# Designing a minibinder against a Streptomyces cupin domain-containing protein

The target is a cupin domain-containing protein from an unclassified Streptomyces.

Target sequence: MWWDVIHAGQEPPRMRVNRARFSPGARTNWHSYVLGQALYVVSGVALIGTRGGTICEDHPSETVTCPPEEEHWHGATPDRFMEHLALWEGTGDGSTETTWAVPVTDDQYNSPRTRDLPRTTP

Starting binder: QSEYEFDIEEVARRLGMSVEELLAIIFRAMRELIEEVKEAYGEKVSPMARLKRAYAERDKNGNLVLVLIAEVRGREYPIVIPISSSSSQ

Predicted complex (target, then binder):
Amino acid sequence: MWWDVIHAGQEPPRMRVNRARFSPGARTNWHSYVLGQALYVVSGVALIGTRGGTICEDHPSETVTCPPEEEHWHGATPDRFMEHLALWEGTGDGSTETTWAVPVTDDQYNSPRTRDLPRTTP
Amino acid sequence: QSEYEFDIEEVARRLGMSVEELLAIIFRAMRELIEEVKEAYGEKVSPMARLKRAYAERDKNGNLVLVLIAEVRGREYPIVIPISSSSSQ
């Protein structure tokens, strides 16, 4: 996985934009964004996992927003490269924007996939 | 090629704003929709949302609007955002 900073606004609305490219099977650690994160897929298919245990797919021309403070991970499918823009908002007060947690296990990564967005009920 | 149309640039141009300002409007609108749906379903965990389309158009009065087609919990929600711009004529 590698990435480039595309934009990092310093004044409100303080939007951040990175471009990231994932090798087949590559994925992030579990993480959350204080103000949420949107993922716009440029090519390939992004897998997005939540603590609910299902994995949803994000496809080119669609954007999935991961809500504020909810943990998720994302990455490429096992068979293709994936490239996405990641968008989030800066807090503006020096506080943490992103919290990074543990690696995603192979069992978590290989959970069943669906086009549908994960349910969020406990 | 760069024909992976990130319509966001064209939409921003049509609305007369920077890409950053447009992204902020969209991003905040999606968060608001998420909270509204979470509240309507009485859930403690915020749902994810999918933006399916975003485009500029004019309303019946000729004012520019941003239209978002979003999905949350399997339902589509159109969001129409009035854009304040100087009307030419």

All structures and outcomes described here are model predictions, and none has been measured.

## Leucine in place of Met30

For leucine in place of Met30, predicted binding to the target is lower. On the binder's second helix, methionine only grazes the target's Thr65, while leucine rests against it. However, binder Glu20 loses its contacts with target Pro13 and Met15, so the closer local fit may come at a cost elsewhere. The starting design remains the current lead.

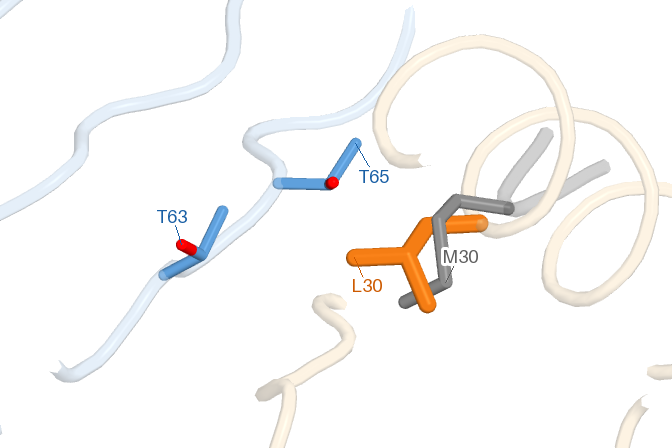
Leucine in place of Met30 near target Thr63 and Thr65, with the old side chain gray, the new one orange and target residues blue. Here and below, any dashes link polar atoms that lie close in one sampled model; the discussion ignores those that don't recur across predictions.

## Leucine in place of Arg50

The sequence containing leucine in place of Arg50 is predicted to bind far more loosely. From the binder's first strand, arginine forms a salt bridge with target Glu62, hydrogen-bonds to the backbones of Glu57 and Arg115, and lies against Val64 and Leu117. Leucine cannot supply these polar bonds, which may be why the candidate cannot be placed reliably on the target.

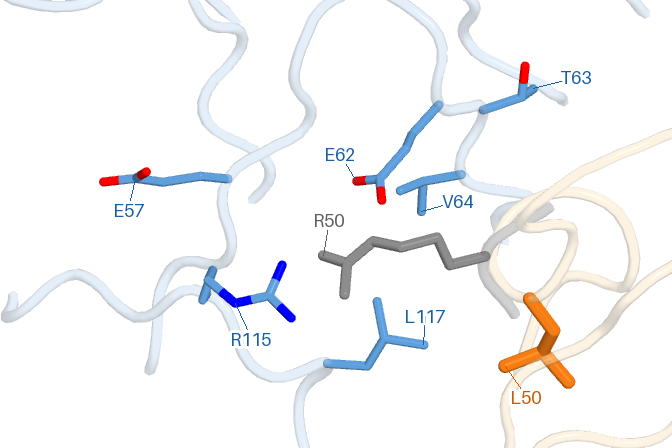
Leucine in place of Arg50, overlaid on the earlier pose, near target Glu57, Glu62 and Arg115.

## Methionine in place of Ser46

Were the binder to take on methionine in place of Ser46, the expected result would be a large loss of binding. This loop serine touches target Pro67 and hydrogen-bonds through its backbone to Glu70. Methionine also reaches Pro68 but loses the bond, suggesting that its bulk displaces the loop.

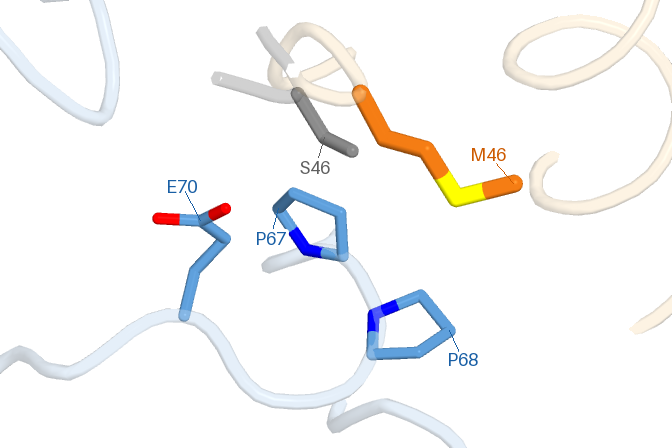
Methionine in place of Ser46, beside target Pro67, Pro68 and Glu70.

## Tryptophan in place of Glu20, methionine in place of Arg50

For the variant with tryptophan in place of Glu20 and methionine in place of Arg50, computed affinity declines sharply. No dependable binding position emerges. Glu20, on the second helix, otherwise hydrogen-bonds to target His7 and the Met15 backbone. The swaps cannot be separated, although both candidates lacking Arg50 fare badly.

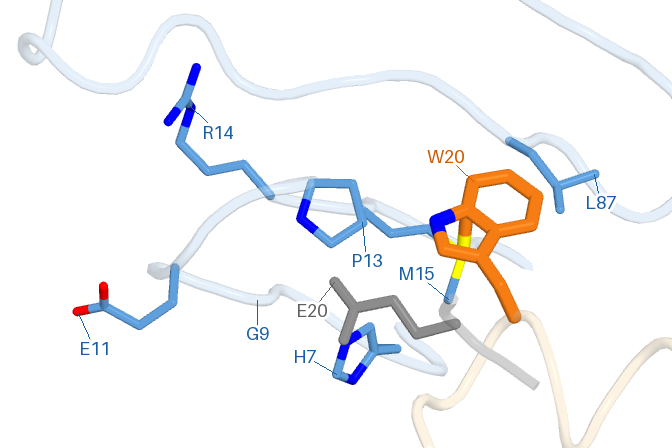
Tryptophan in place of Glu20, near target His7, Pro13 and Met15.

## Asparagine in place of Ala49

For asparagine in place of Ala49, modelled binding is much lower. Alanine pairs backbone to backbone with target Thr65, joining the binder's first strand to a target strand. The candidate's placement is uncertain, but a larger, polar side chain plausibly crowds this seam.

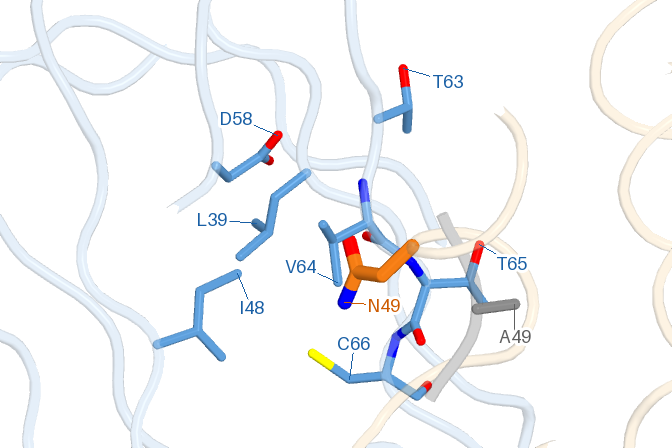
Asparagine in place of Ala49, overlaid on the earlier pose, near target Val64, Thr65 and Cys66.

## Glycine in place of Val45

The sequence containing glycine in place of Val45 is predicted to bind more loosely. Valine nestles against target Glu70, Thr120 and Pro122, whereas glycine merely brushes Glu70. Removing the side chain probably leaves a gap and makes the binder's loop more flexible.

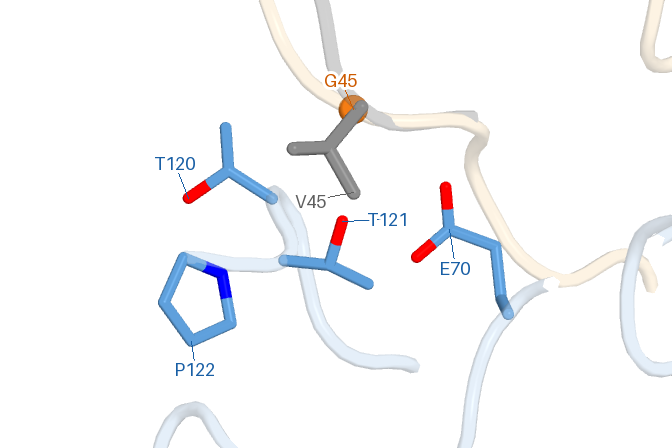
Glycine in place of Val45, near target Glu70, Thr120 and Pro122.

## Arginine in place of Glu71

Arginine in place of Glu71 would be expected to bring essentially no change in binding. Either residue, on the binder's second strand, only skims target Leu117, so charge appears to matter little here. The starting design is still the current lead.

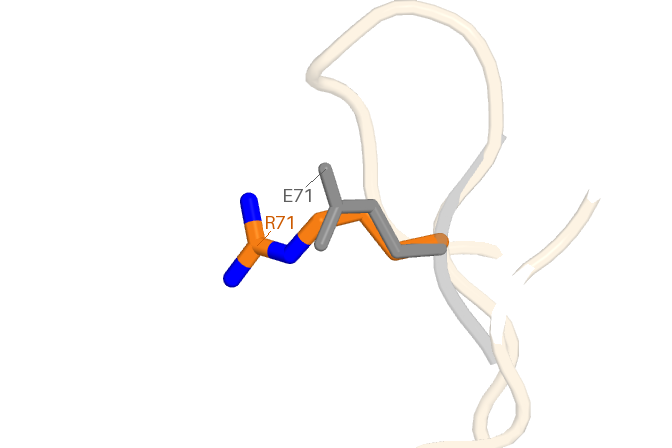
Arginine in place of Glu71, with no target residue close enough to draw.

## Tyrosine in place of Arg31

For the variant with tyrosine in place of Arg31, predicted affinity declines steeply. From the second helix, arginine forms a salt bridge with target Glu89, hydrogen-bonds to the Leu35 backbone and touches Pro68. Tyrosine lacks both its charge and its flexibility, which may explain why the model finds no convincing complex.

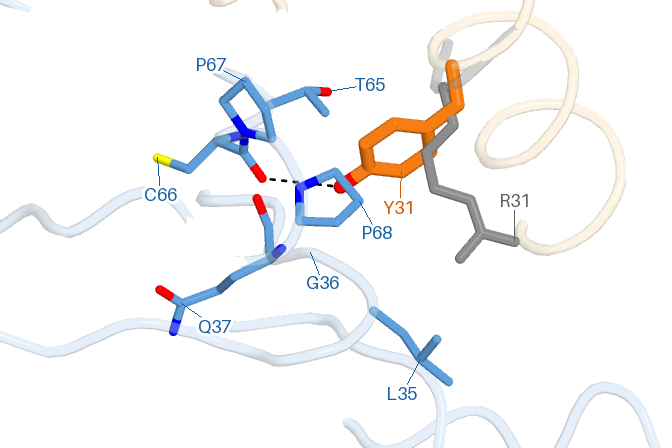
Tyrosine in place of Arg31, near target Leu35 and Pro68.

## Leucine in place of Glu43

For leucine in place of Glu43, predicted binding is higher. This loop position gives up a salt bridge with target Arg119 and a hydrogen bond to Thr120, and instead lies against Thr120 and Pro122. Binder Lys44 also reaches Pro122, while binder Arg73 gains hydrogen bonds to Thr120 and escapes the like charge of Arg119. Nonpolar contact seems to seat the target's C-terminal tail better than the exposed charge pair does. This candidate becomes the current lead.

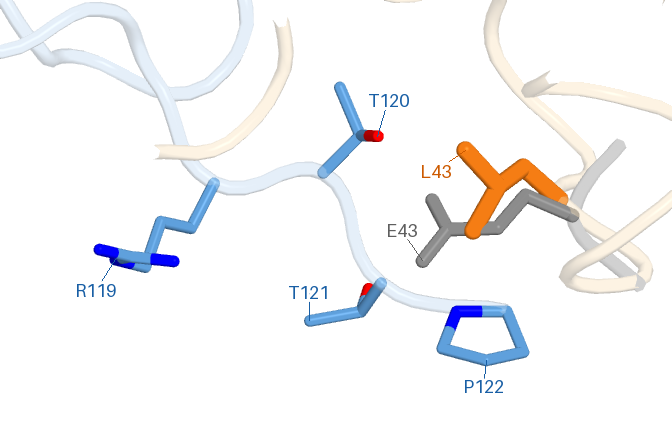
Leucine in place of Glu43, beside target Arg119, Thr120 and Pro122.

## Isoleucine in place of Phe27

The sequence containing isoleucine in place of Phe27 is modelled as binding more loosely than the current lead. The ring projects from the second helix across target Met15, Leu35 through Ala38, Trp88 and Glu89. Isoleucine makes only glancing contact with Met15, Ala38 and Leu87, and is probably too small for this broad patch.

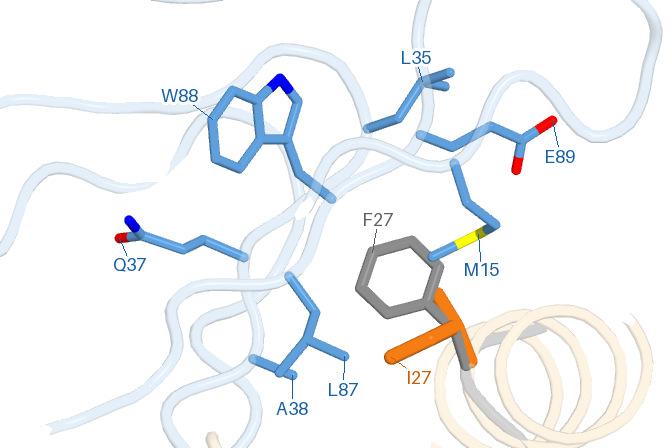
Isoleucine in place of Phe27, near target Met15, Ala38 and Trp88.

## Lysine in place of Arg28

Were the binder to adopt lysine in place of Arg28, the predicted result would be a large loss of binding. Arginine forms a salt bridge from the second helix to target Glu89, but lysine holds no lasting contact. Positive charge alone is apparently insufficient, and arginine's longer reach and forked tip may be what count.

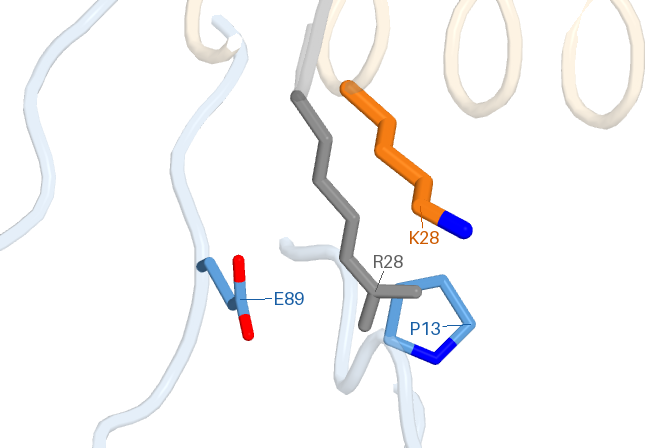
Lysine in place of Arg28, near target Pro13 and Glu89.

## Asparagine in place of Arg31, leucine in place of Lys44

For the variant with asparagine in place of Arg31 and leucine in place of Lys44, computed affinity falls heavily. Short, neutral asparagine loses the bonds to target Glu89 and Leu35. Leucine keeps the loop's contact with target Pro122, although binder Leu43 slips off the tail. The earlier tyrosine swap makes the loss of Arg31 a likely contributor, but neither change is tested alone.

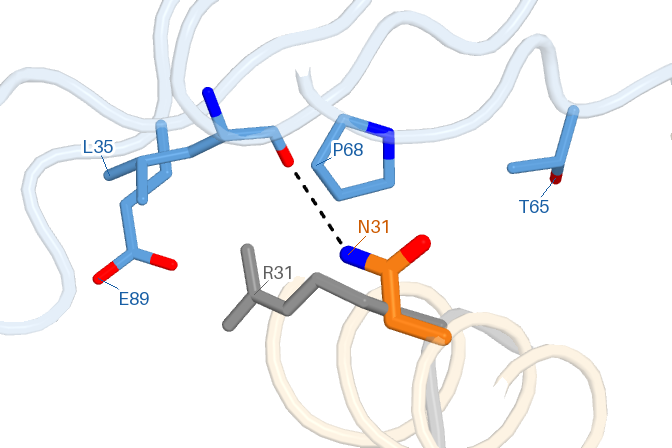
Asparagine in place of Arg31, near target Leu35, Pro68 and Glu89.

## Leucine in place of Val19, methionine in place of Arg73

For leucine in place of Val19 with methionine in place of Arg73, predicted binding is higher. On the second helix, leucine reaches target Tyr40, where valine has no consistent contact. Methionine trades the loop arginine's hydrogen bonds for packing against target Arg119 and Thr120. The binder shifts, bringing its Ile8 and Leu23 onto Tyr40 and drawing its Glu20 away from target His7. Added nonpolar contact may explain the gain, though neither swap can take sole credit. Both join Leu43 in the current lead.

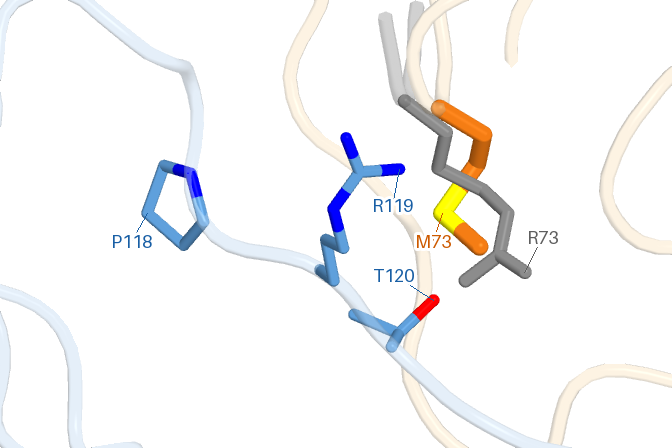
Methionine in place of Arg73, beside target Pro118, Arg119 and Thr120.

## Serine in place of Ile34, glutamate in place of Leu43

The sequence containing serine in place of Ile34 and glutamate in place of Leu43 is expected to bind far more loosely. Isoleucine, on the second helix, covers target Thr65 and Pro67, while serine scarcely reaches Thr65. Glutamate loses leucine's contacts with target Thr121 and Pro122 without recovering its original salt bridge. Both swaps remove nonpolar contact, and their shares of the loss are unknown.

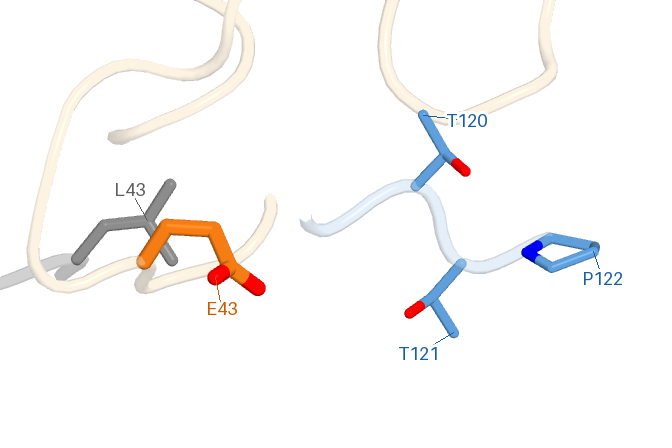
Glutamate in place of Leu43, near target Thr120, Thr121 and Pro122.

## Isoleucine in place of Arg28, phenylalanine in place of Met73

Were the binder to take on isoleucine in place of Arg28 and phenylalanine in place of Met73, predicted binding would suffer a large loss. In the current lead, Arg28 rests on target Pro13, and Met73 on Arg119 and Thr120. Isoleucine only skirts Pro13, Met15 and Glu89, and phenylalanine hardly meets Arg119. Either less flexible side chain could be responsible.

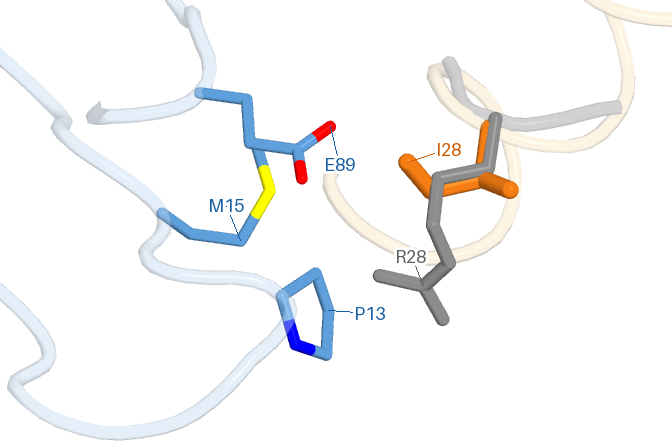
Isoleucine in place of Arg28, near target Pro13, Met15 and Glu89.

## Phenylalanine in place of Ala24

For the variant with phenylalanine in place of Ala24, predicted affinity improves. Alanine touches only target Met15, whereas the ring spreads from the second helix over Pro13, Met15 and Glu89. Binder Phe27 and Arg28 give up their contacts with Met15 and Pro13 respectively, but the added ring probably covers that surface more fully. This candidate becomes the current lead.

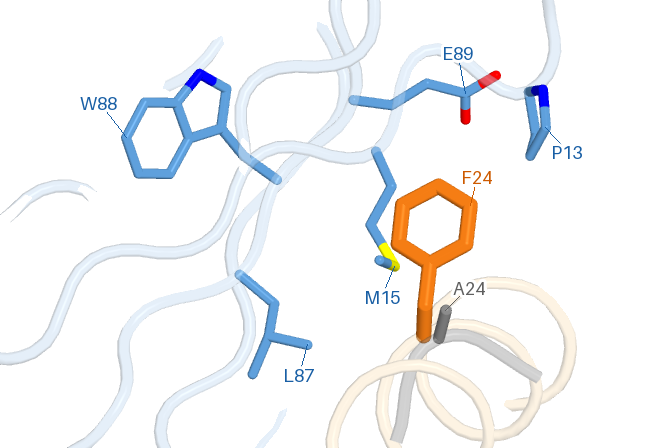
Phenylalanine in place of Ala24, near target Pro13, Met15 and Glu89.

## What the target asks of a binder

The best design carries Leu19, Phe24, Leu43 and Met73. It is predicted to bind far better than the starting design, with a confidently modelled interface.

Final binder: QSEYEFDIEEVARRLGMSLEELLFIIFRAMRELIEEVKEAYGLKVSPMARLKRAYAERDKNGNLVLVLIAEVMGREYPIVIPISSSSSQ

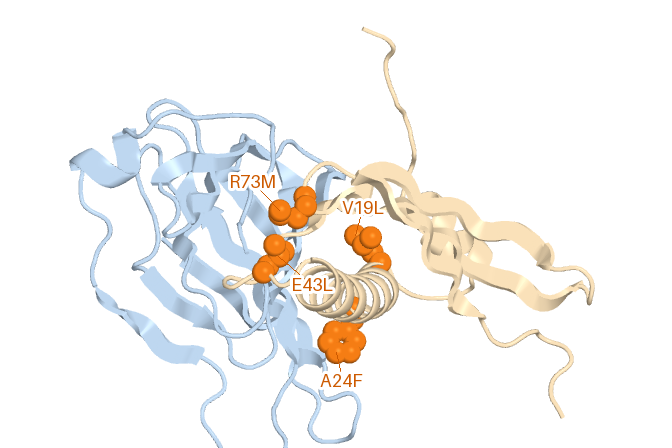
The final complex, with the target pale blue, the binder pale orange and the changed side chains as orange spheres.

Along the binder's second helix, the predictions favor aromatic rings at positions 24 and 27, covering the target surface from Pro13 and Met15 to Ala38 and Trp88. They favor arginines at 28 and 31, facing target Glu89. Leu19 against target Tyr40 and Ile34 against Thr65 and Pro67 also appear useful, though each is tested only in a paired swap.

In the binder's first strand, Ala49 and Leu51 pair with the target backbone at Thr65 and Thr63. The predictions favor keeping position 49 small and retaining Arg50, which finally forms a salt bridge with target Asp58. In the loops, they favor a small serine at 46 and nonpolar side chains at 43, 45 and, less certainly, 73, against the target's tail.

The swaps to avoid, on these predictions, are those that replace the arginines at 28, 31 or 50, add bulk at 46 or 49, shrink 27 or 45, or put leucine at 30.